Student: The target is methylated-DNA--protein-cysteine methyltransferase from Pseudomonadota.

Target sequence: MTNGKRYWAPVTSRFGTFAAWVDAEGRLLRFHLRAKGAAAIDPEAERNEKKLAQVQRQVTEYDGGKRREFDLELVPAGPEFHKQVWNALLEIPFGETTSYGAIARRVGQANAARAVGVANGANPIALVIPCHRVIGSDGSLTGYGGGLPLKRALLEHEACVVGRPLDLFAQRPRNALLLG

Starting minibinder: MTKKEKDKLLDEIVDEFMKGLNIVDEILFDLEELSEEMRKLIVEYDKAVMKFMEYLKNANPDSSDKEIKELEKALKEVDKSVDKIKKEYKKEKE

Modelled complex:
């Protein structure tokens, strides 16, 4: 819940057209993987591309492989557990991945991998809080708010920039083992 | 219930919960603006989701049958709130 004036704009990326929201101080409140429906998210926010210029610039730098960490102040709204998960996500380095279980252990709740998965999916600041970097322990992508093709594209981009190929999609053993 | 049966049931519970979240997300992105009725329903939905998450973060295959039943009850409340949102969305699209 944010007091004061809020602004939003579409954010252009090589991966799609996104949307972002900031408060009057320029702190990032939301980042959505689709621009459609932005008015429904925060109807009192004023569309203003200039107020989002820093966010747009950093996304452009990310697209070009010139930015590996976002330098933006973040104010994600949500329950304390969700915030703990999102803070843990921020520690996953560019070009790396981790599992839901590993995040659960990091937040001190080793048995909560399912709840971590839900909190990961509820991330209000996609891309910048790197929920795309959390995958199944078997290498499966498992889900993503912008769809699995986008998650794959982001992970492949990051792997390419760091010079480390990802072999996520050659691994289908989870489906084969589960189906028998 | 065995641990294996609880583990499978927990997966099914989360899958159903996530389907509901996706439905509401798609509705919100389609509407572009929210009516007063829809805003009220979203508030109720958020409360149900928060309660479900409190049960879910403590749920594992070692949880008691009672704890699993409480999680299922919380899921039913989320499902009810999703159905209300779906019904209001359909009405607004008429």
């Amino acid at each position: 819940m944010t007091n004061g004036k809020r602004y939003w704009a579409p954010v252009t990326s090589r991966f799609g057209t996104f949307a972002a929201w900031v408060d009057a101080e320029g702190r990032l409140l939301r980042f959505h993987l689709r621009a459609k429906g932005a008015a429904a998210i925060d109807p009192e926010a004023e569309r203003n591309e200039k107020k989002l210029a820093q966010v747009q610039r950093q996304v452009t730098e990310y697209d070009g492989g010139k930015r590996r960490e976002f330098d933006l102040e973040l104010v994600p709204a949500g329950p304390e557990f969700h915030k703990q998960v999102w803070n843990a996500l921020l520690e996953i380095p560019f070009g790396e991945t981790t599992s839901y279980g590993a995040i659960a252990r990091r937040v001190g709740q080793a048995n909560a991998a399912r709840a971590v998965g839900v909190a990961n999916g509820a991330n209000p600041i996609a891309l910048v809080i790197p929920c795309h970097r959390v995958i199944g322990s078997d290498g499966s992508l498992t889900g993503y708010g912008g769809g699995l093709p986008l998650k794959r594209a982001l992970l492949e981009h990051e792997a390419c920039v760091v010079g480390r190929p990802l072999d996520l999609f050659a691994q289908r053993p989870r489906n084969a083992l589960l189906l028998g | 219930m065995t641990k294996k049966e609880k583990d499978k049931l927990l997966d099914e519970i989360v899958d159903e919960f996530m389907k509901g979240l996706n439905i509401v997300d798609e509705i919100l992105f389609d509407l572009e603006e929210l009516s007063e009725e829809m805003r009220k329903l979203i508030v109720e939905y958020d409360k149900a989701v928060m309660k479900f998450m409190e049960y879910l973060k403590n749920a594992n295959p070692d949880s008691s049958d009672k704890e699993i039943k409480e999680l299922e009850k919380a899921l039913k409340e989320v499902d009810k709130s999703v159905d209300k949102i779906k019904k209001e969305y359909k009405k607004e699209k008429e």

Tutor: Every structure and binding outcome here is a computed prediction, not a measurement.

Student: In the first trial, how do Leu28Val and Leu56Gln alter recognition of the target?

Tutor: Predicted recognition worsens greatly, with no reliable pose. The binder's Leu28 only grazes the target, but Leu56 packs against the target's Arg114, Ala115 and Val118. Polar glutamine probably suits that largely nonpolar patch poorly, though the mutations aren't separated.

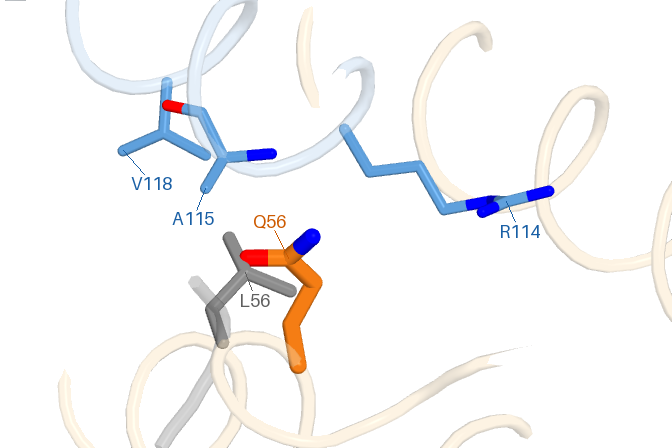
Leu56Gln beside Arg114, Ala115 and Val118, with the old side chain gray, the new one orange and target residues blue. Each close-up shows one of several predicted models, with close polar atoms joined by dashes; the description keeps to bonds found in a majority of the models.

Student: Would dropping Asn22Tyr with Phe29Leu mean missing a better binder?

Tutor: No, predicted binding declines, and the pose is uncertain. The binder's Asn22 has no stable contact, while Phe29 rests on the target's His32 and Arg34 and makes a backbone hydrogen bond to Gly37. Either mutation could be responsible.

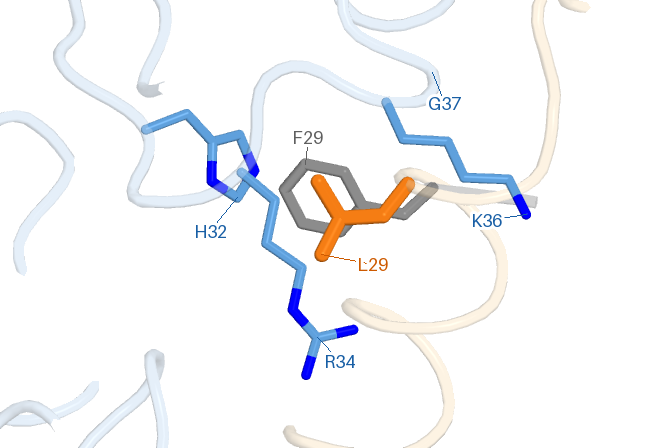
Phe29Leu with target His32, Arg34, Lys36 and Gly37.

Student: Does Phe29Leu alone make the binder stick better?

Tutor: No, predicted binding stays roughly level. Leucine keeps the packing on the target's Arg34, though the His32 and Gly37 contacts go, as does binder Asp25's salt bridge. That implicates Asn22Tyr, alone or in combination, in the previous trial.

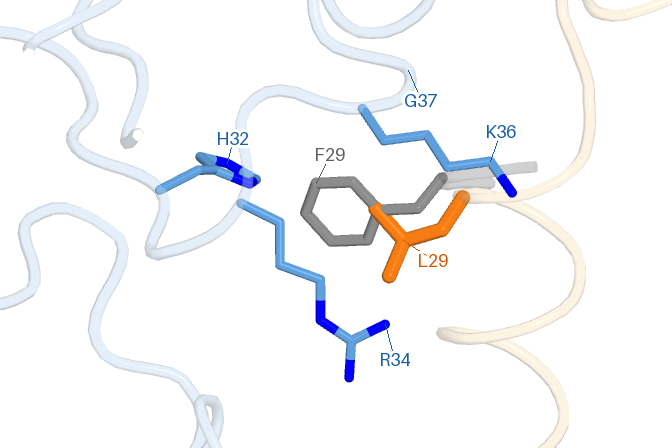
Phe29Leu near target His32, Arg34, Lys36 and Gly37.

Student: How do Asp25Pro and Glu32Phe affect recognition?

Tutor: It worsens in the prediction, with no dependable placement. The binder's Asp25 pairs with the target's Arg34, and its Glu32, in a loop, brushes Ala39 and Ala40. Proline may distort the first helix, but I can't assign blame.

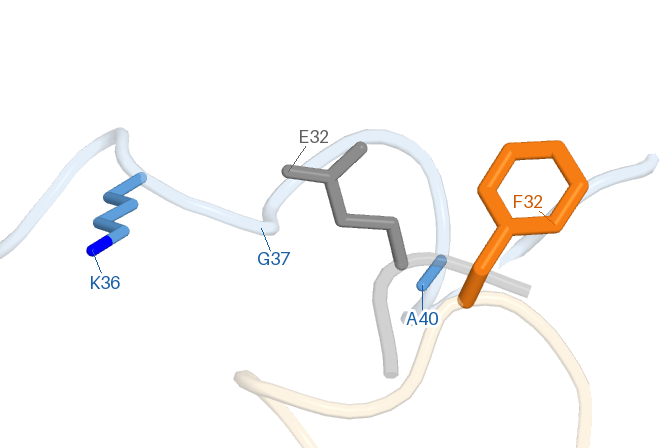
Glu32Phe with target Lys36, Gly37 and Ala40.

Student: I'm tempted to skip Phe17Trp. Would I miss anything?

Tutor: No, expected binding falls sharply. Phe17, in the binder's first helix, packs on the target's Val118. Tryptophan gives no trustworthy pose, perhaps because its larger ring doesn't fit.

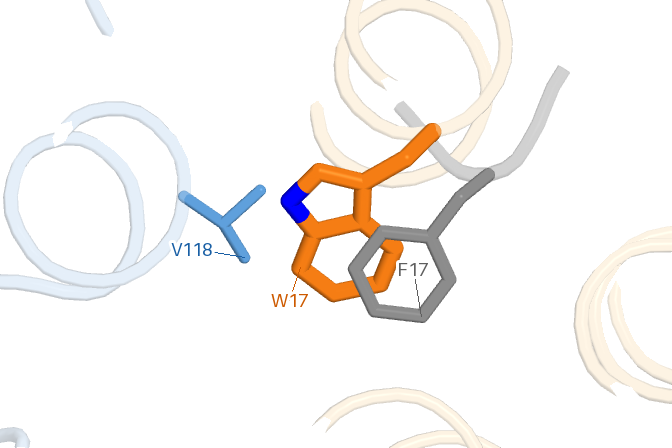
Phe17Trp beside target Val118.

Student: Does Lys57Pro help the binder stick?

Tutor: Yes, predicted binding improves, making this the running best. Lysine, late in the second helix, packs on the target's Phe81; proline reaches both Phe81 and Ala115, so its compact ring may fit better. The binder's Met50 gains the target's Pro79, although Met18, Phe29 and Met53 lose some packing.

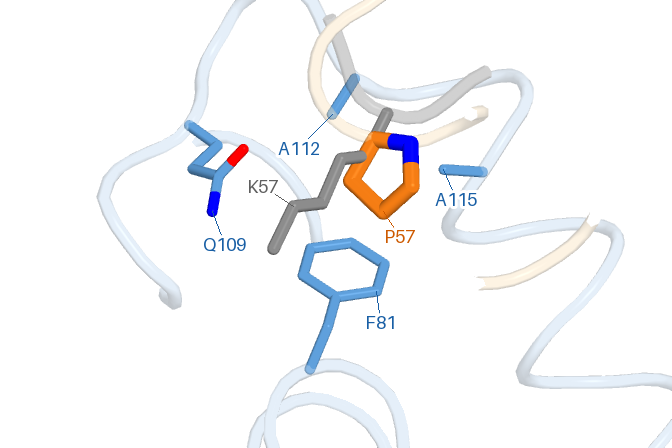
Lys57Pro with target Phe81, Gln109, Ala112 and Ala115.

Student: Building on that, what does Glu26Asp do to recognition?

Tutor: Predicted recognition is essentially unchanged, so Glu26 stays. Either acid forms a salt bridge with the target's Arg34, suggesting that length matters little here. The binder's Phe29 regains His32 without evident benefit.

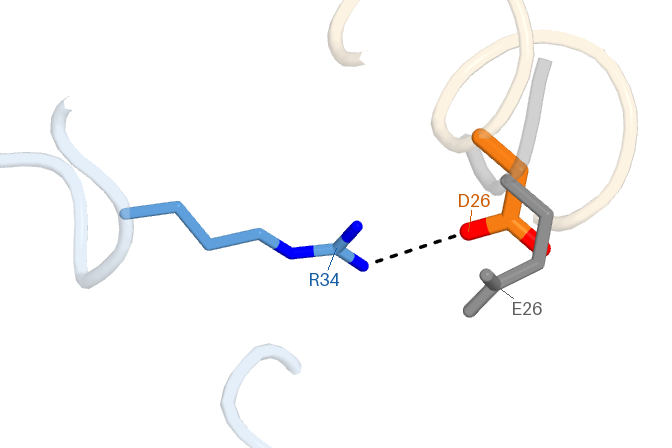
Glu26Asp beside target Arg34.

Student: Would leaving out Asp11Glu cost me a better binder?

Tutor: No, modelled binding declines. Asp11, in the binder's first helix, forms a salt bridge with the target's Arg114, whereas glutamate hardly reaches it. The charge is the same, so geometry seems to matter.

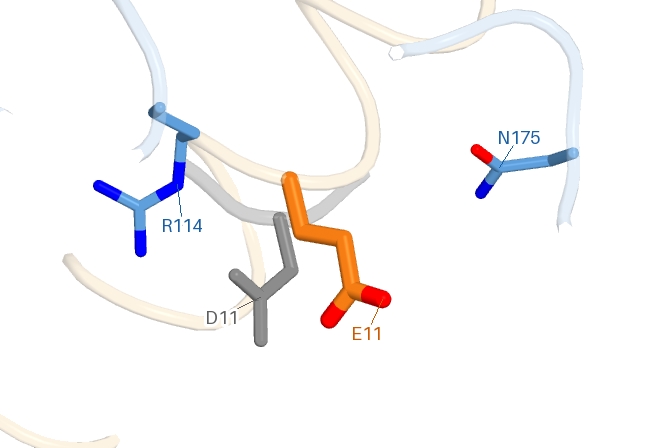
Asp11Glu with target Arg114 and Asn175.

Student: Do Phe17Gln and Pro57Met together strengthen binding?

Tutor: No, it is predicted to be much weaker, with no credible pose. The binder gives up both the ring against the target's Val118 and the ring against Phe81 and Ala115. Either loss could matter.

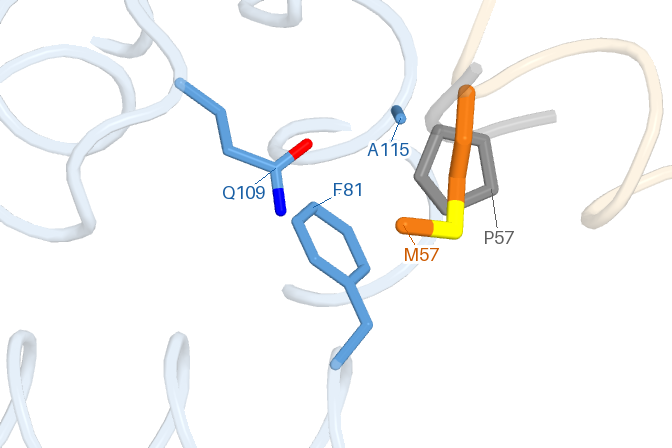
Pro57Met with target Phe81, Gln109 and Ala115.

Student: How does recognition respond to Asp25His with Pro57Gly?

Tutor: Computed recognition is far poorer, and the placement is unresolved. The binder's Asp25 now only skims the target's Arg34. Glycine leaves no side chain for Phe81 and Ala115, making it a plausible but unproven cause.

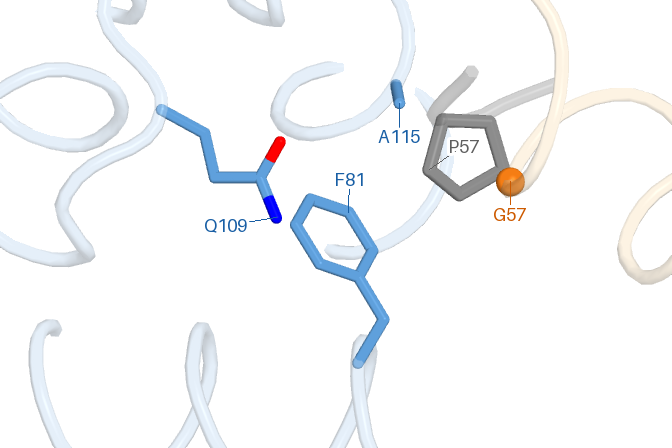
Pro57Gly with target Phe81, Gln109 and Ala115.

Student: Should I keep Asp11Gln with Arg39Met in my panel?

Tutor: No, predicted binding declines. Glutamine reduces the salt bridge with the target's Arg114 to a hydrogen bond, while binder position 39 grazes Pro43 either way. The lost charge pairing is the likelier explanation.

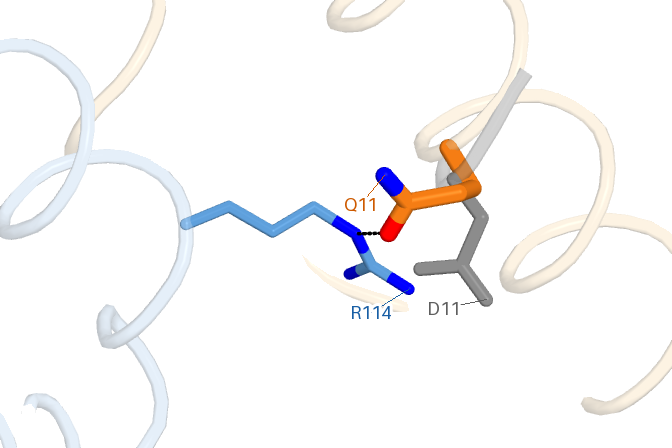
Asp11Gln beside target Arg114.

Student: Do Asp11Phe and Leu31Val give a tighter grip?

Tutor: No, the expected grip is much weaker, with no convincing pose. Phenylalanine cannot form a salt bridge with the target's Arg114, and the binder's loop residue Leu31 only brushes Gly37. Position 11 is again my suspect, though it isn't isolated.

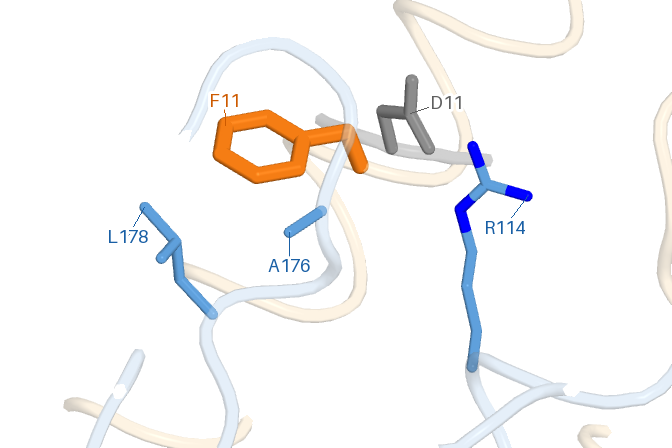
Asp11Phe with target Arg114, Ala176 and Leu178.

Student: How do Leu21Phe and Asp25Leu change recognition?

Tutor: Predicted recognition improves greatly, and this becomes the running best. The binder's Leu21 has no lasting contact, but phenylalanine reaches the target's Ala122; Leu25 gives up a faint touch on Arg34. Binder Val14 and Met18 gain Val118, and Phe29 gains His32, while Met53 loses Val118 and Leu34 loses Ala40. Broader nonpolar packing may explain it, but the mutations share the credit.

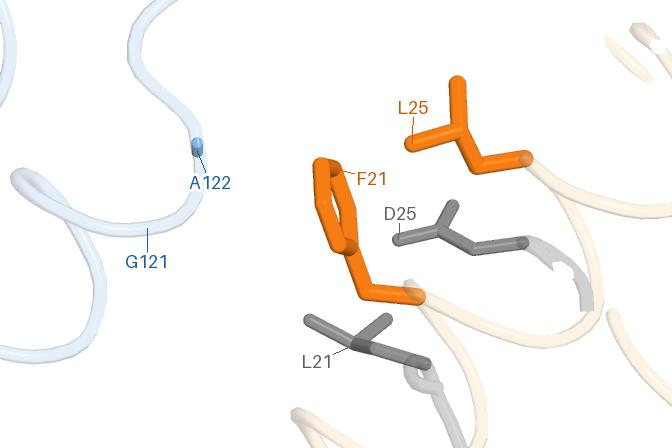
Leu21Phe and Asp25Leu with target Gly121 and Ala122.

Student: If I pass over Leu25Glu with Met53Phe, do I miss a better binder?

Tutor: Yes, predicted binding improves, so the pair joins the running best. Glu25 just touches the target's His32. In the second helix, Phe53 keeps methionine's contacts with the target's Pro79 and His82 and trades Phe81 for Val118, while binder Leu34 loses Pro43. The ring may fill that space better, though both mutations could contribute.

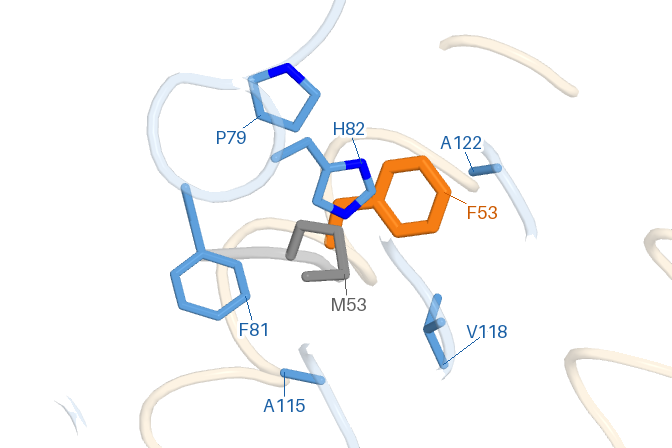
Met53Phe among target Pro79, Phe81, His82, Ala115, Val118 and Ala122.

Student: Does Phe53Met with Asp79Asn make it stick better?

Tutor: No, modelled binding weakens. Methionine returns to the target's Phe81 and leaves Val118, which binder Val14 also loses. The binder's position 79, in the third helix, has no steady contact either way, so this supports Phe53 without proving the case.

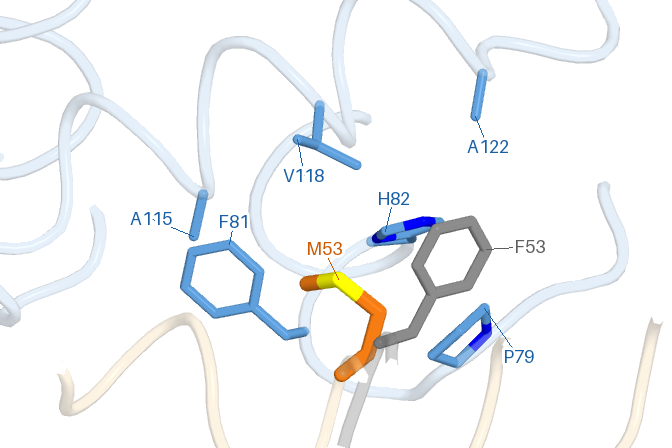
Phe53Met among target Pro79, Phe81, His82, Ala115, Val118 and Ala122.

Student: What happens to recognition with Pro57Val?

Tutor: It is predicted to worsen greatly. Valine keeps the target's Phe81 but misses Ala115. That seems a small change for so large a drop, so proline's backbone constraint may matter too.

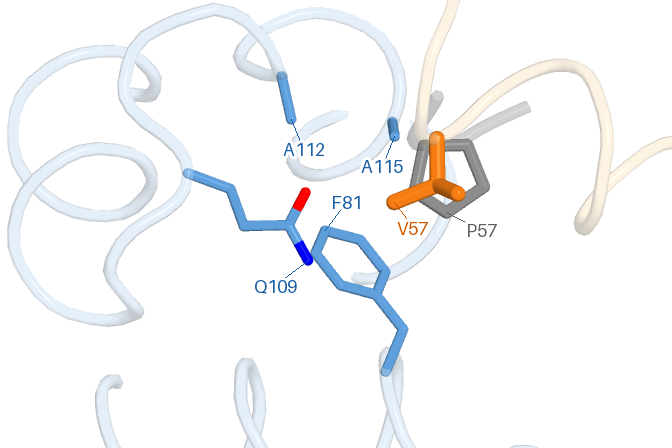
Pro57Val with target Phe81, Gln109, Ala112 and Ala115.

Student: Would discarding Leu10Phe with Phe29Tyr lose me a better binder?

Tutor: No, computed binding falls steeply. Binder position 10 still packs on the target's Arg114. Tyr29 keeps Arg34, swaps packing on His32 for a hydrogen bond and loses Ile41, while binder Met18 leaves Val118. These shifts don't clearly explain the size of the drop.

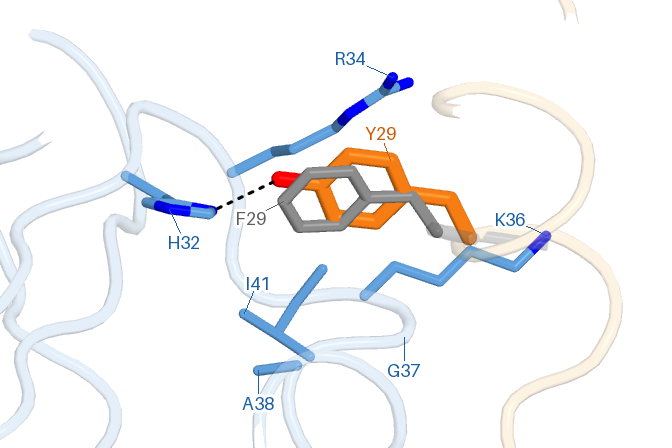
Phe29Tyr with target His32, Arg34, Lys36, Gly37, Ala38 and Ile41.

Student: Does Leu28Val alone improve binding?

Tutor: No, predicted binding is about the same, so it isn't carried forward. Leucine grazes the target's Gly37, Ala40 and Ile41; valine packs on Ala40, and binder Glu32 gains packing on Gly37 and a backbone hydrogen bond to Ala40. This tolerance points to Leu56Gln in the first trial, although the background differs.

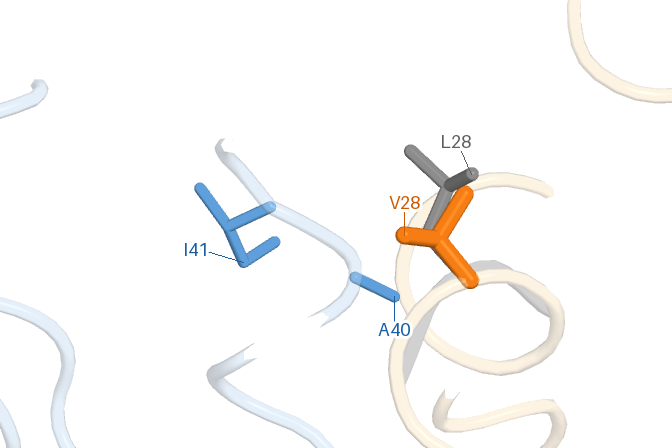
Leu28Val beside target Ala40 and Ile41.

Student: Which design is best overall?

Tutor: The one carrying Leu21Phe, Asp25Glu, Met53Phe and Lys57Pro relative to the start. It is predicted to bind far better, with a confidently modelled interface.

Final sequence: MTKKEKDKLLDEIVDEFMKGFNIVEEILFDLEELSEEMRKLIVEYDKAVMKFFEYLPNANPDSSDKEIKELEKALKEVDKSVDKIKKEYKKEKE

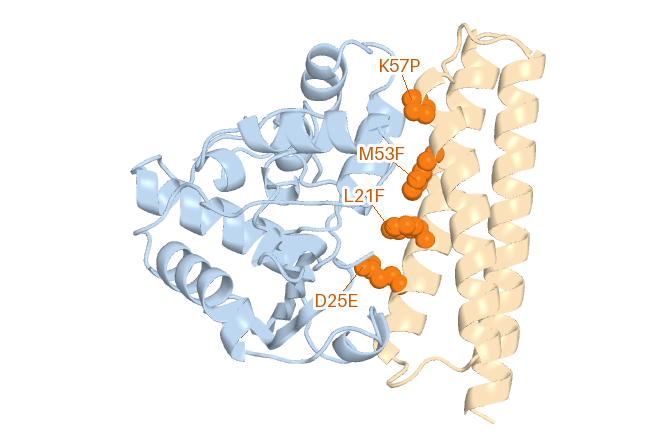
The final complex, with the target pale blue, the binder pale orange and side chains that differ from the start as orange spheres.

Student: What does this target want from a binder?

Tutor: The predictions favor nonpolar packing around the target's Val118, supplied by the binder's Val14, Phe17, Met18, Phe53 and Leu56. They also favor Phe21 against Ala122 and Pro57 against Phe81 and Ala115, though the support for Phe21 and Phe53 comes from paired mutations.

Acids meet the target's arginines: binder Asp7 and Asp11 pair with Arg114, and position 26 with Arg34. Position 11 appears to need aspartate specifically, while 26 takes either acid. Leucine is tolerated at 29, and valine at 28.

The predictions argue against tryptophan at 17 and against replacing Asp11 or Pro57. Less certainly, they discourage polar residues at 17 or 56, tyrosine at 22, proline at 25, and Phe10 combined with Tyr29.